# Interface changes in a minibinder against a DUF3006 protein

The starting design was an 80-residue helical minibinder, modelled with its first two helices against a DUF3006 domain-containing protein from Paenibacillaceae.

Target sequence: MECIVHFEVQYKQETKELRGLIFLDEGEKPTEKDFLLMFEGMGYKLRLTDPENLVFTPIVPSSEYQRIRIRRLDTGEESYQEDRELKSLISNLLPKDSRPI

Starting design: SEELIAVVEEILFEKLKRVLRESGLSKELKNEMTKEAFSKAFEFIKANPSMDIKKSLNEISDWVDDMLRELLPIFEALSQ

A model of the two together, with the target as the first chain:
């Protein structure tokens, strides 16, 4: 079962919304370790600092970002709508050109 | 840059999800291939610090496709 993790990365001037993947057994929920391993694989070395709100902070104080927060978790049935949001997110991360869609 | 990281990671997320969904890999190997794929993407970003994202979207997409195409057989072999 794929678990889609929606999270936000807080930089100094802006927040970026990203997605991660965790594969779980049926009916399983991600643990703190599962989140930390997912983030480490994505290049984020974190510790959990606010368990109630799922807020993580970088272990290295000089990191480019200030914190990461998990917004929501989706199962495989939600991934159809997330594919559409990916196209929108990429477009919003880049200046829009006159390119055809 | 922050923008390059976000763009590369989002492109990888969509392609990796599709590749792993279509694979016959175990949960454990899907998680391991996910970690390796993102590690390789991070190395790609570090090797290209001045990449013009706007001009390079197709190149990023093709690189991700090629990387996943090389990586999947390695993990399929581990599932034997």
């Amino acid at each position: 079962m794929e678990c889609i993790v929606h999270f936000e990365v807080q930089y100094k001037q802006e927040t970026k919304e990203l997605r991660g993947l965790i594969f779980l057994d049926e009916g399983e929920k991600p643990t703190e370790k599962d989140f930390l391993l997912m983030f480490e694989g994505m290049g984020y070395k974190l510790r959990l600092t606010d368990p109630e709100n799922l807020v993580f902070t970088p272990i290295v104080p000089s990191s480019e970002y200030q914190r990461i927060r998990i917004r929501r978790l989706d199962t495989g049935e939600e991934s159809y709508q997330e594919d559409r949001e990916l196209k929108s997110l990429i477009s919003n991360l880049l200046p829009k050109d006159s390119r055809p869609i | 840059s922050e923008e390059l990281i976000a763009v590369v990671e989002e492109i990888l997320f969509e392609k990796l999800k599709r590749v792993l969904r279509e694979s016959g890999l175990s949960k454990e190997l899907k998680n391991e291939m996910t970690k390796e794929a993102f590690s390789k993407a991070f190395e790609f970003i570090k090797a290209n610090p001045s990449m013009d994202i706007k001009k390079s979207l197709n190149e990023i997409s093709d690189w991700v496709d090629d990387m996943l195409r090389e990586l999947l057989p390695i993990f399929e072999a581990l599932s034997q």

On helix 1, binder F13 lay across target strand residues I4, R19, G20 and L21, while binder E10 and E14 formed salt bridges with target R19. Helix 2 met target F23 and M42, and helix 3 reached target L94.

Structures and outcomes alike were computed, with each verdict resting on a predicted interface's score rather than on an experiment. Each round altered the incumbent, meaning the best design so far, and was compared with it.

## Round 1: I5M

I5M left the score about level and was not kept. Binder I5 had no steady target contact, and the longer methionine only grazed target Y44, although the pose shifted.

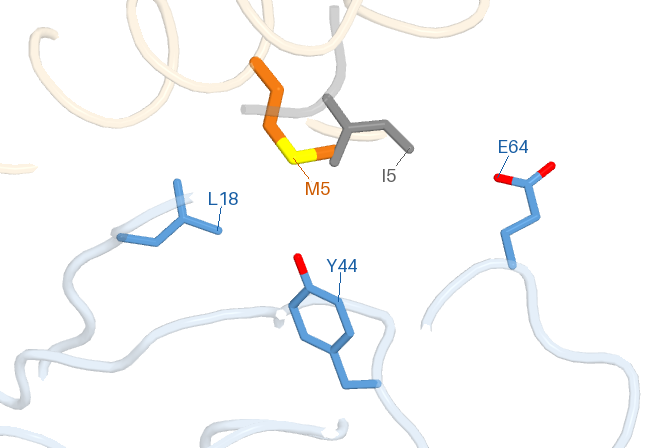
I5M near target L18, Y44 and E64, with the old side chain gray, the new one orange and target residues blue. Each close-up shows one of several predicted models, with close polar atoms joined by dashes; the text counts only contacts that most of the models share.

## Round 2: F13Y and K35E

F13Y with K35E brought a large predicted loss. The pair added a hydroxyl to the ring covering the target's strands and reversed a helix 2 charge beside target G41. The variant could not be placed reliably, so its contacts offered no explanation.

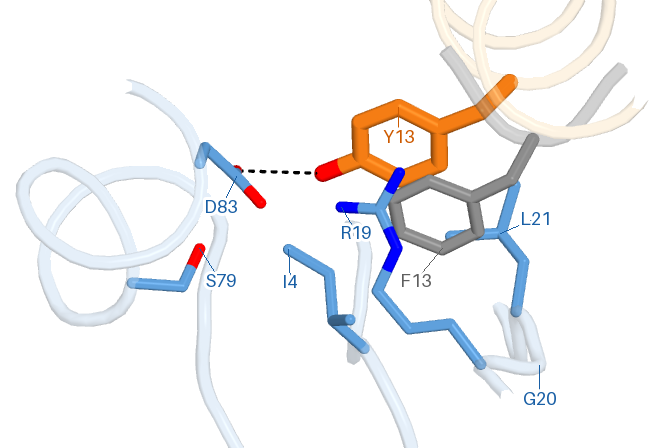
F13Y among target I4, R19, G20 and L21.

## Round 3: F13G and F38A

F13G and F38A were far inferior by the score. They removed the aromatic rings that had rested on the target's strands and on target M42, respectively. Lost hydrophobic packing was a plausible cause, though no dependable pose emerged.

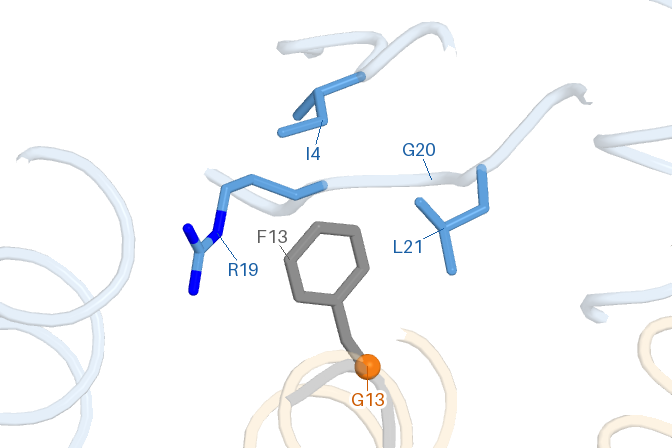
F13G laid onto the earlier pose, with target I4, R19, G20 and L21.

## Round 4: N31L and F38Q

Pairing N31L with F38Q produced a large predicted loss. Binder N31 had hydrogen-bonded to the backbone of target F23, which a leucine side chain cannot do, and glutamine replaced the ring beside target M42 with a polar group. The pose was uncertain, and either change could have been responsible.

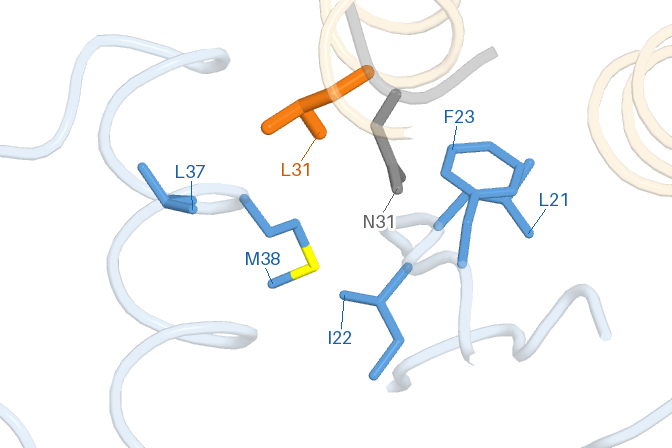
N31L beside target L21, I22, F23 and L37.

## Round 5: E10D and E14M

The E10D and E14M variant was inferior by the score. Both binder positions still touched target L86, but both lost their salt bridges to target R19. Aspartate was probably too short to reach, and methionine had no charge to offer.

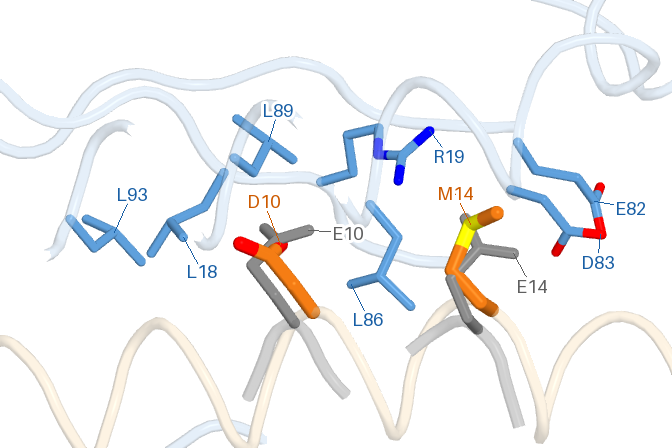
E10D and E14M with target R19, D83 and L86.

## Round 6: K17M and K30I

K17M plus K30I gave a predicted loss. Binder K17 had lain against target E2 and paired with target D83, while binder K30 leaned on target F23. Both positive charges were removed, but the pose was too uncertain to show what the replacements did.

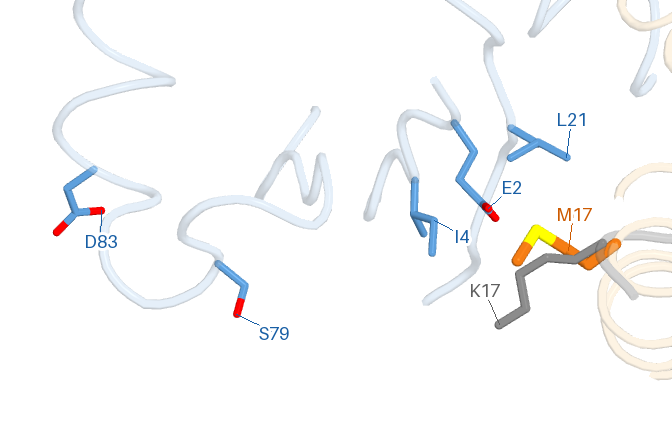
K17M near target E2, L21 and D83.

## Round 7: K17R

K17R alone yielded a large predicted gain and became the incumbent. Where lysine had formed a salt bridge with target D83, arginine formed one with target E2 and also lay against target L21. Binder L16 gained contact with that leucine too. Arginine's longer reach and broad guanidinium group probably let it combine charge pairing with packing on the strands.

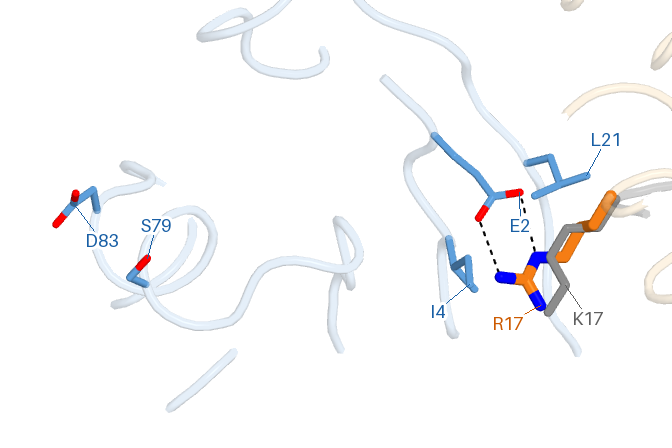
K17R near target E2, L21 and D83.

## Round 8: F13K and F42V

F13K with F42V was far inferior by the score. Lysine lost the ring's contact with target I4 and put a positive charge near target R19, a likely repulsion. Binder F42 had covered target M42 and G43, whereas valine only brushed target G41 and M42.

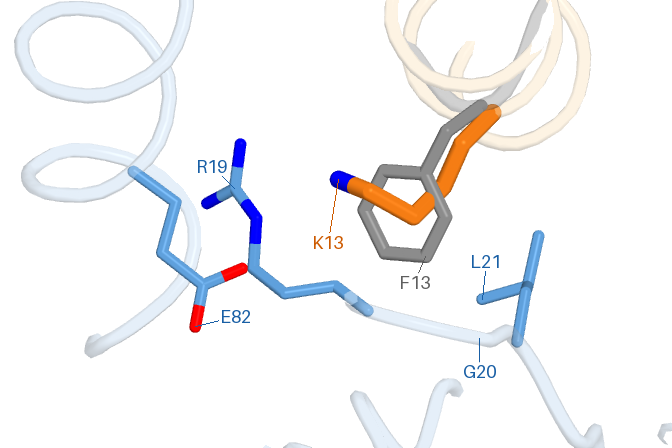
F13K by target R19, G20 and L21, with the old binder laid onto the new pose.

## Round 9: R17H and K27M

Combining R17H and K27M led to a predicted loss. Histidine replaced the salt bridge to target E2 with a hydrogen bond and no longer reached target L21. Methionine preserved the packing along target F23, L24 and D25 but gave up salt bridges to target D25 and E28. Lost charge pairing at either site may have mattered.

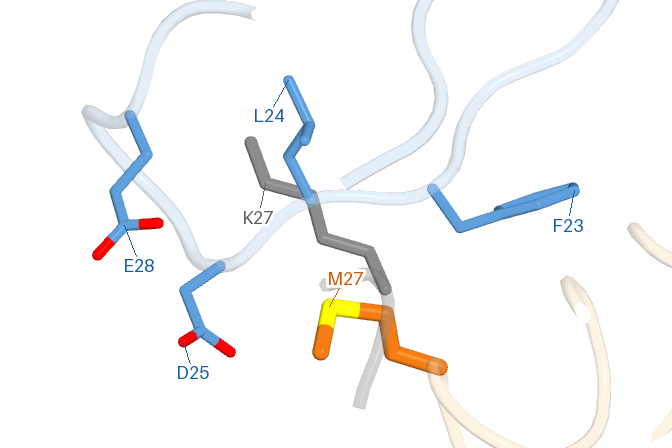
K27M alongside target F23, L24, D25 and E28.

## Round 10: E2D and F13Y

E2D and F13Y caused a large predicted loss. Shortening binder E2 removed its hydrogen bond and packing with target Y11. Binder Y13 stayed over target R19, G20 and L21 but lost target I4, suggesting that the hydroxyl kept the ring from seating as before.

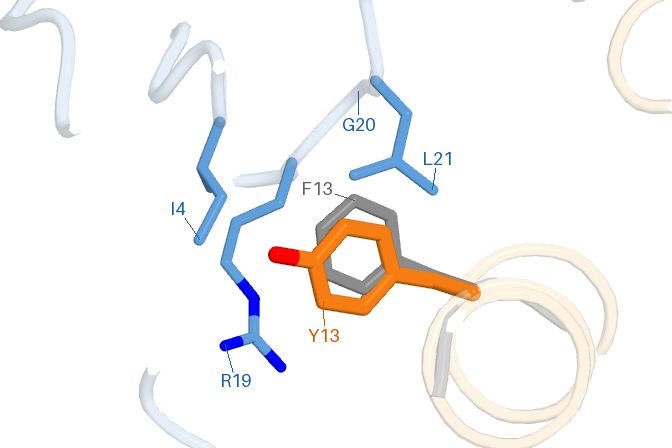
F13Y by target I4, R19, G20 and L21, with the old binder laid onto the new pose.

## Round 11: E14D and R17Y

E14D together with R17Y was inferior by the score. The shorter acid at binder position 14 lost its salt bridge and scarcely reached target R19. Tyrosine retained contact with target E2 and L21, but offered that glutamate a neutral hydrogen bond in place of an opposite charge.

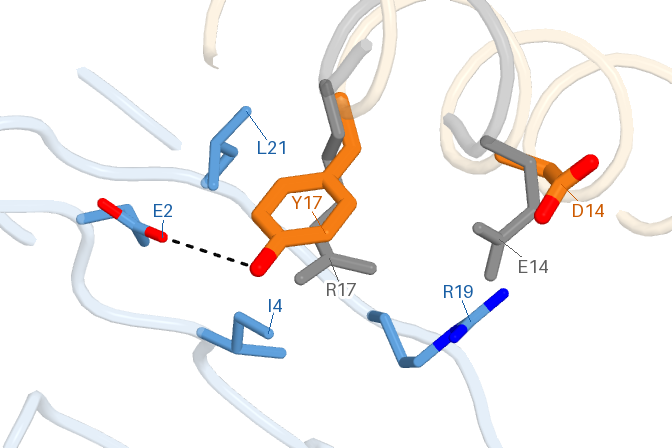
R17Y and E14D with target E2, I4, R19 and L21.

## Round 12: R17N

R17N by itself was a large predicted loss. Asparagine still touched target L21 and hydrogen-bonded to target E2, but lost the salt bridge and packing there. This single change suggested that a short, neutral hydrogen-bond donor could not substitute for arginine's length and charge.

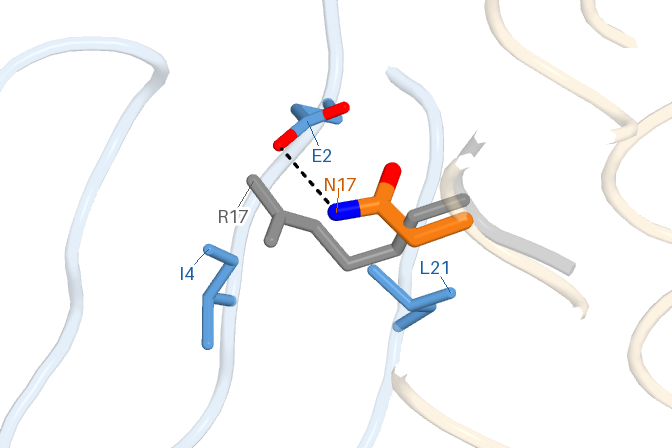
R17N facing target E2, I4 and L21.

## Round 13: E2I and K54E

E2I with K54E made no appreciable difference to the score, and the incumbent stayed. Isoleucine gave up the hydrogen bond to target Y11 but rested against target Y11 and K16, and removed a negative charge near target E14. Binder position 54, previously without a steady partner, met target L94.

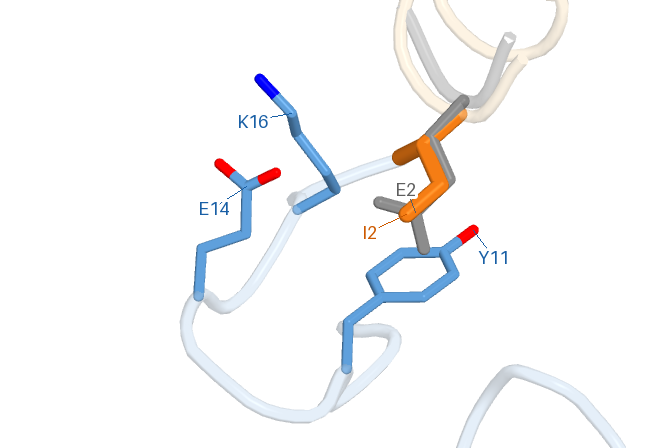
E2I by target Y11, E14 and K16, with the old binder laid onto the new pose.

## Round 14: E2I and E9F

E2I with E9F was superior by the score, and both were carried forward. Binder I2 again met target Y11 and K16. Binder E9 had only skimmed target L18 and M42, whereas phenylalanine settled against that methionine, and binder S39 gained a backbone-to-backbone hydrogen bond with target G41. Given the previous round's tie, the new hydrophobic ring was the likelier contributor, though it was never tested alone.

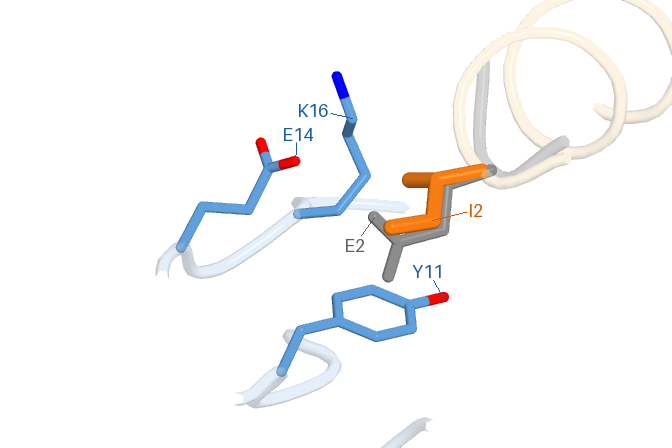
E2I near target Y11, E14 and K16, with the old binder overlaid on the new pose.

## Round 15: K27V and L57Y

K27V and L57Y roughly tied with the incumbent and were not retained. Valine kept contact with target F23 and L24 but lost the salt bridge to target D25, perhaps offset by a new one between binder K35 and target E40. Neither residue at binder position 57 engaged the target steadily.

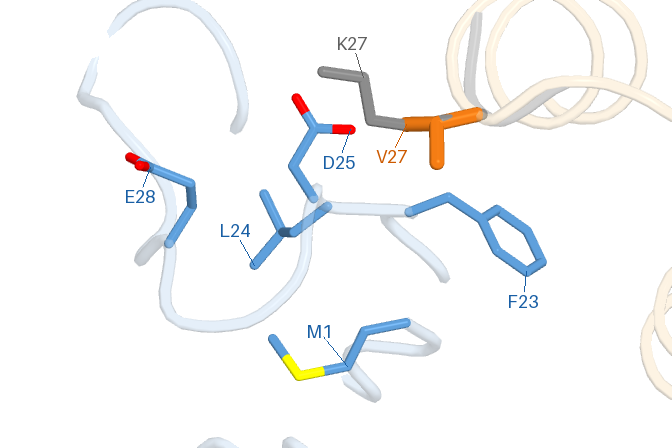
K27V alongside target F23, L24, D25 and E28.

## Round 16: F13Y and F38L

F13Y plus F38L proved far inferior by the score. Leucine maintained the contact with target M42. Tyrosine also reached that methionine but again lost target I4, and the backbone bond from binder S39 to target G41 disappeared. The recurring pattern cast suspicion on tyrosine without isolating it.

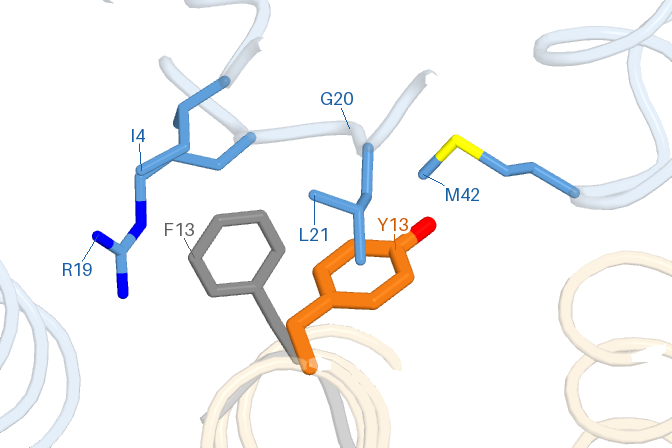
F13Y among target I4, R19, G20, L21 and M42.

## Round 17: I5L and K54E

With I5L and K54E, the score was essentially unchanged, and neither was kept. Like isoleucine, leucine made only glancing contact with target Y44, now also brushing target L18. Binder E54 once more gained contact with target L94, to no evident benefit.

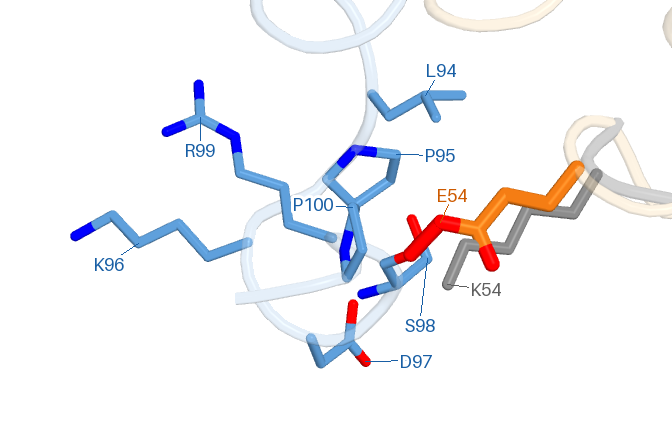
K54E beside the target stretch from L94 to P100.

## Round 18: K35R and F42V

K35R and F42V delivered a predicted gain and entered the incumbent. Arginine rested against target L37, which lysine had hardly reached, and valine moved the packing at binder position 42 from target G43 to M42. Binder K27 also regained a salt bridge to target E28. A closer fit against the target's hydrophobic helix residues may explain the gain, and valine's presence here pointed to F13K as the likelier problem in round 8.

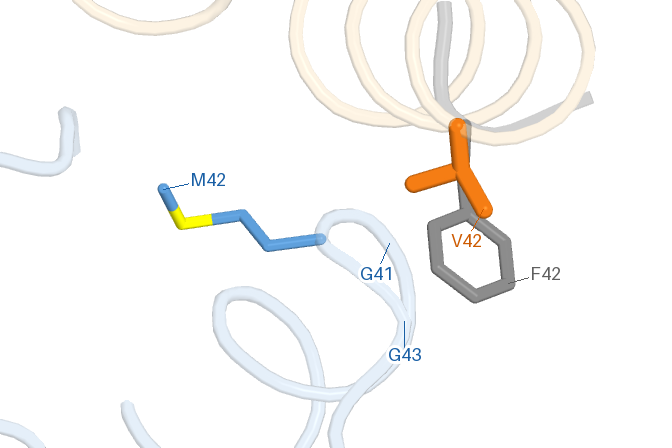
F42V next to target G41, M42 and G43.

## Round 19: F13N and N31L

F13N with N31L resulted in a large predicted loss. Binder N13 hydrogen-bonded to the backbone of target R19 but lost the ring's packing across the strands. Binder L31 forfeited the hydrogen bond to the backbone of target F23 and only grazed that residue. Helix 2 contacts with target L37 and G41 were lost as well.

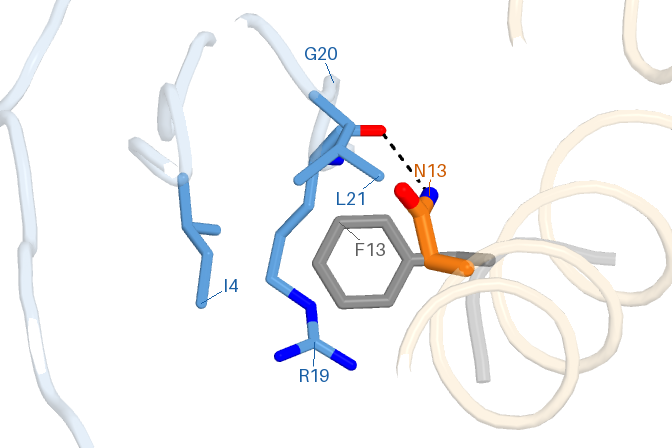
F13N among target I4, R19, G20 and L21.

## The final design: E2I, E9F, K17R, K35R and F42V

The round 18 design ranked best overall. It was far superior to the start by the score, and its interface was predicted with confidence.

Final sequence: SIELIAVVFEILFEKLRRVLRESGLSKELKNEMTREAFSKAVEFIKANPSMDIKKSLNEISDWVDDMLRELLPIFEALSQ

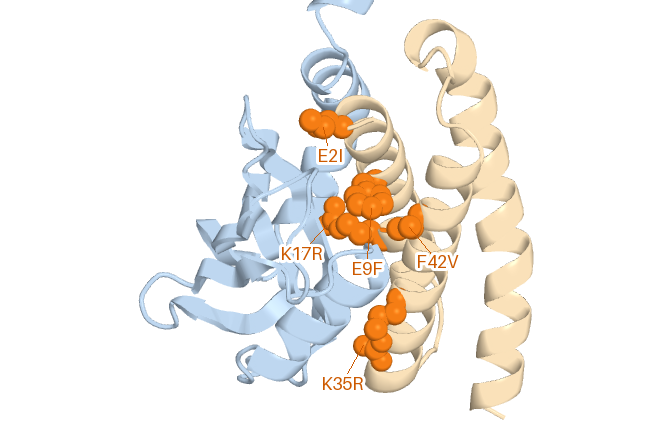
The whole final complex, with the target pale blue, the binder pale orange and side chains that differ from the start as orange spheres.

## What the predictions favored

On helix 1, the predictions favored phenylalanine at binder position 13, spanning target I4, R19, G20 and L21, and arginine at 17, pairing with target E2 while touching target L21. Arginine had the clearest support, from single changes. Every replacement of binder F13 accompanied a large predicted loss, though always alongside a second change. Glutamates at binder positions 10 and 14 supplied the reach and charge for target R19.

Around target M42, the preferred binder residues were hydrophobic F9, F38 and V42, with binder R35 against target L37. Binder N31 supplied a hydrogen bond to the backbone of target F23. These preferences all rested on paired changes. Binder positions 2, 5, 27, 54 and 57 each tolerated at least one substitution.

The predictions argued against tyrosine, glycine, lysine or asparagine at binder position 13, shorter or neutral side chains at 17, shortened or uncharged residues facing target R19, and loss of the hydrogen-bonding amide at binder position 31.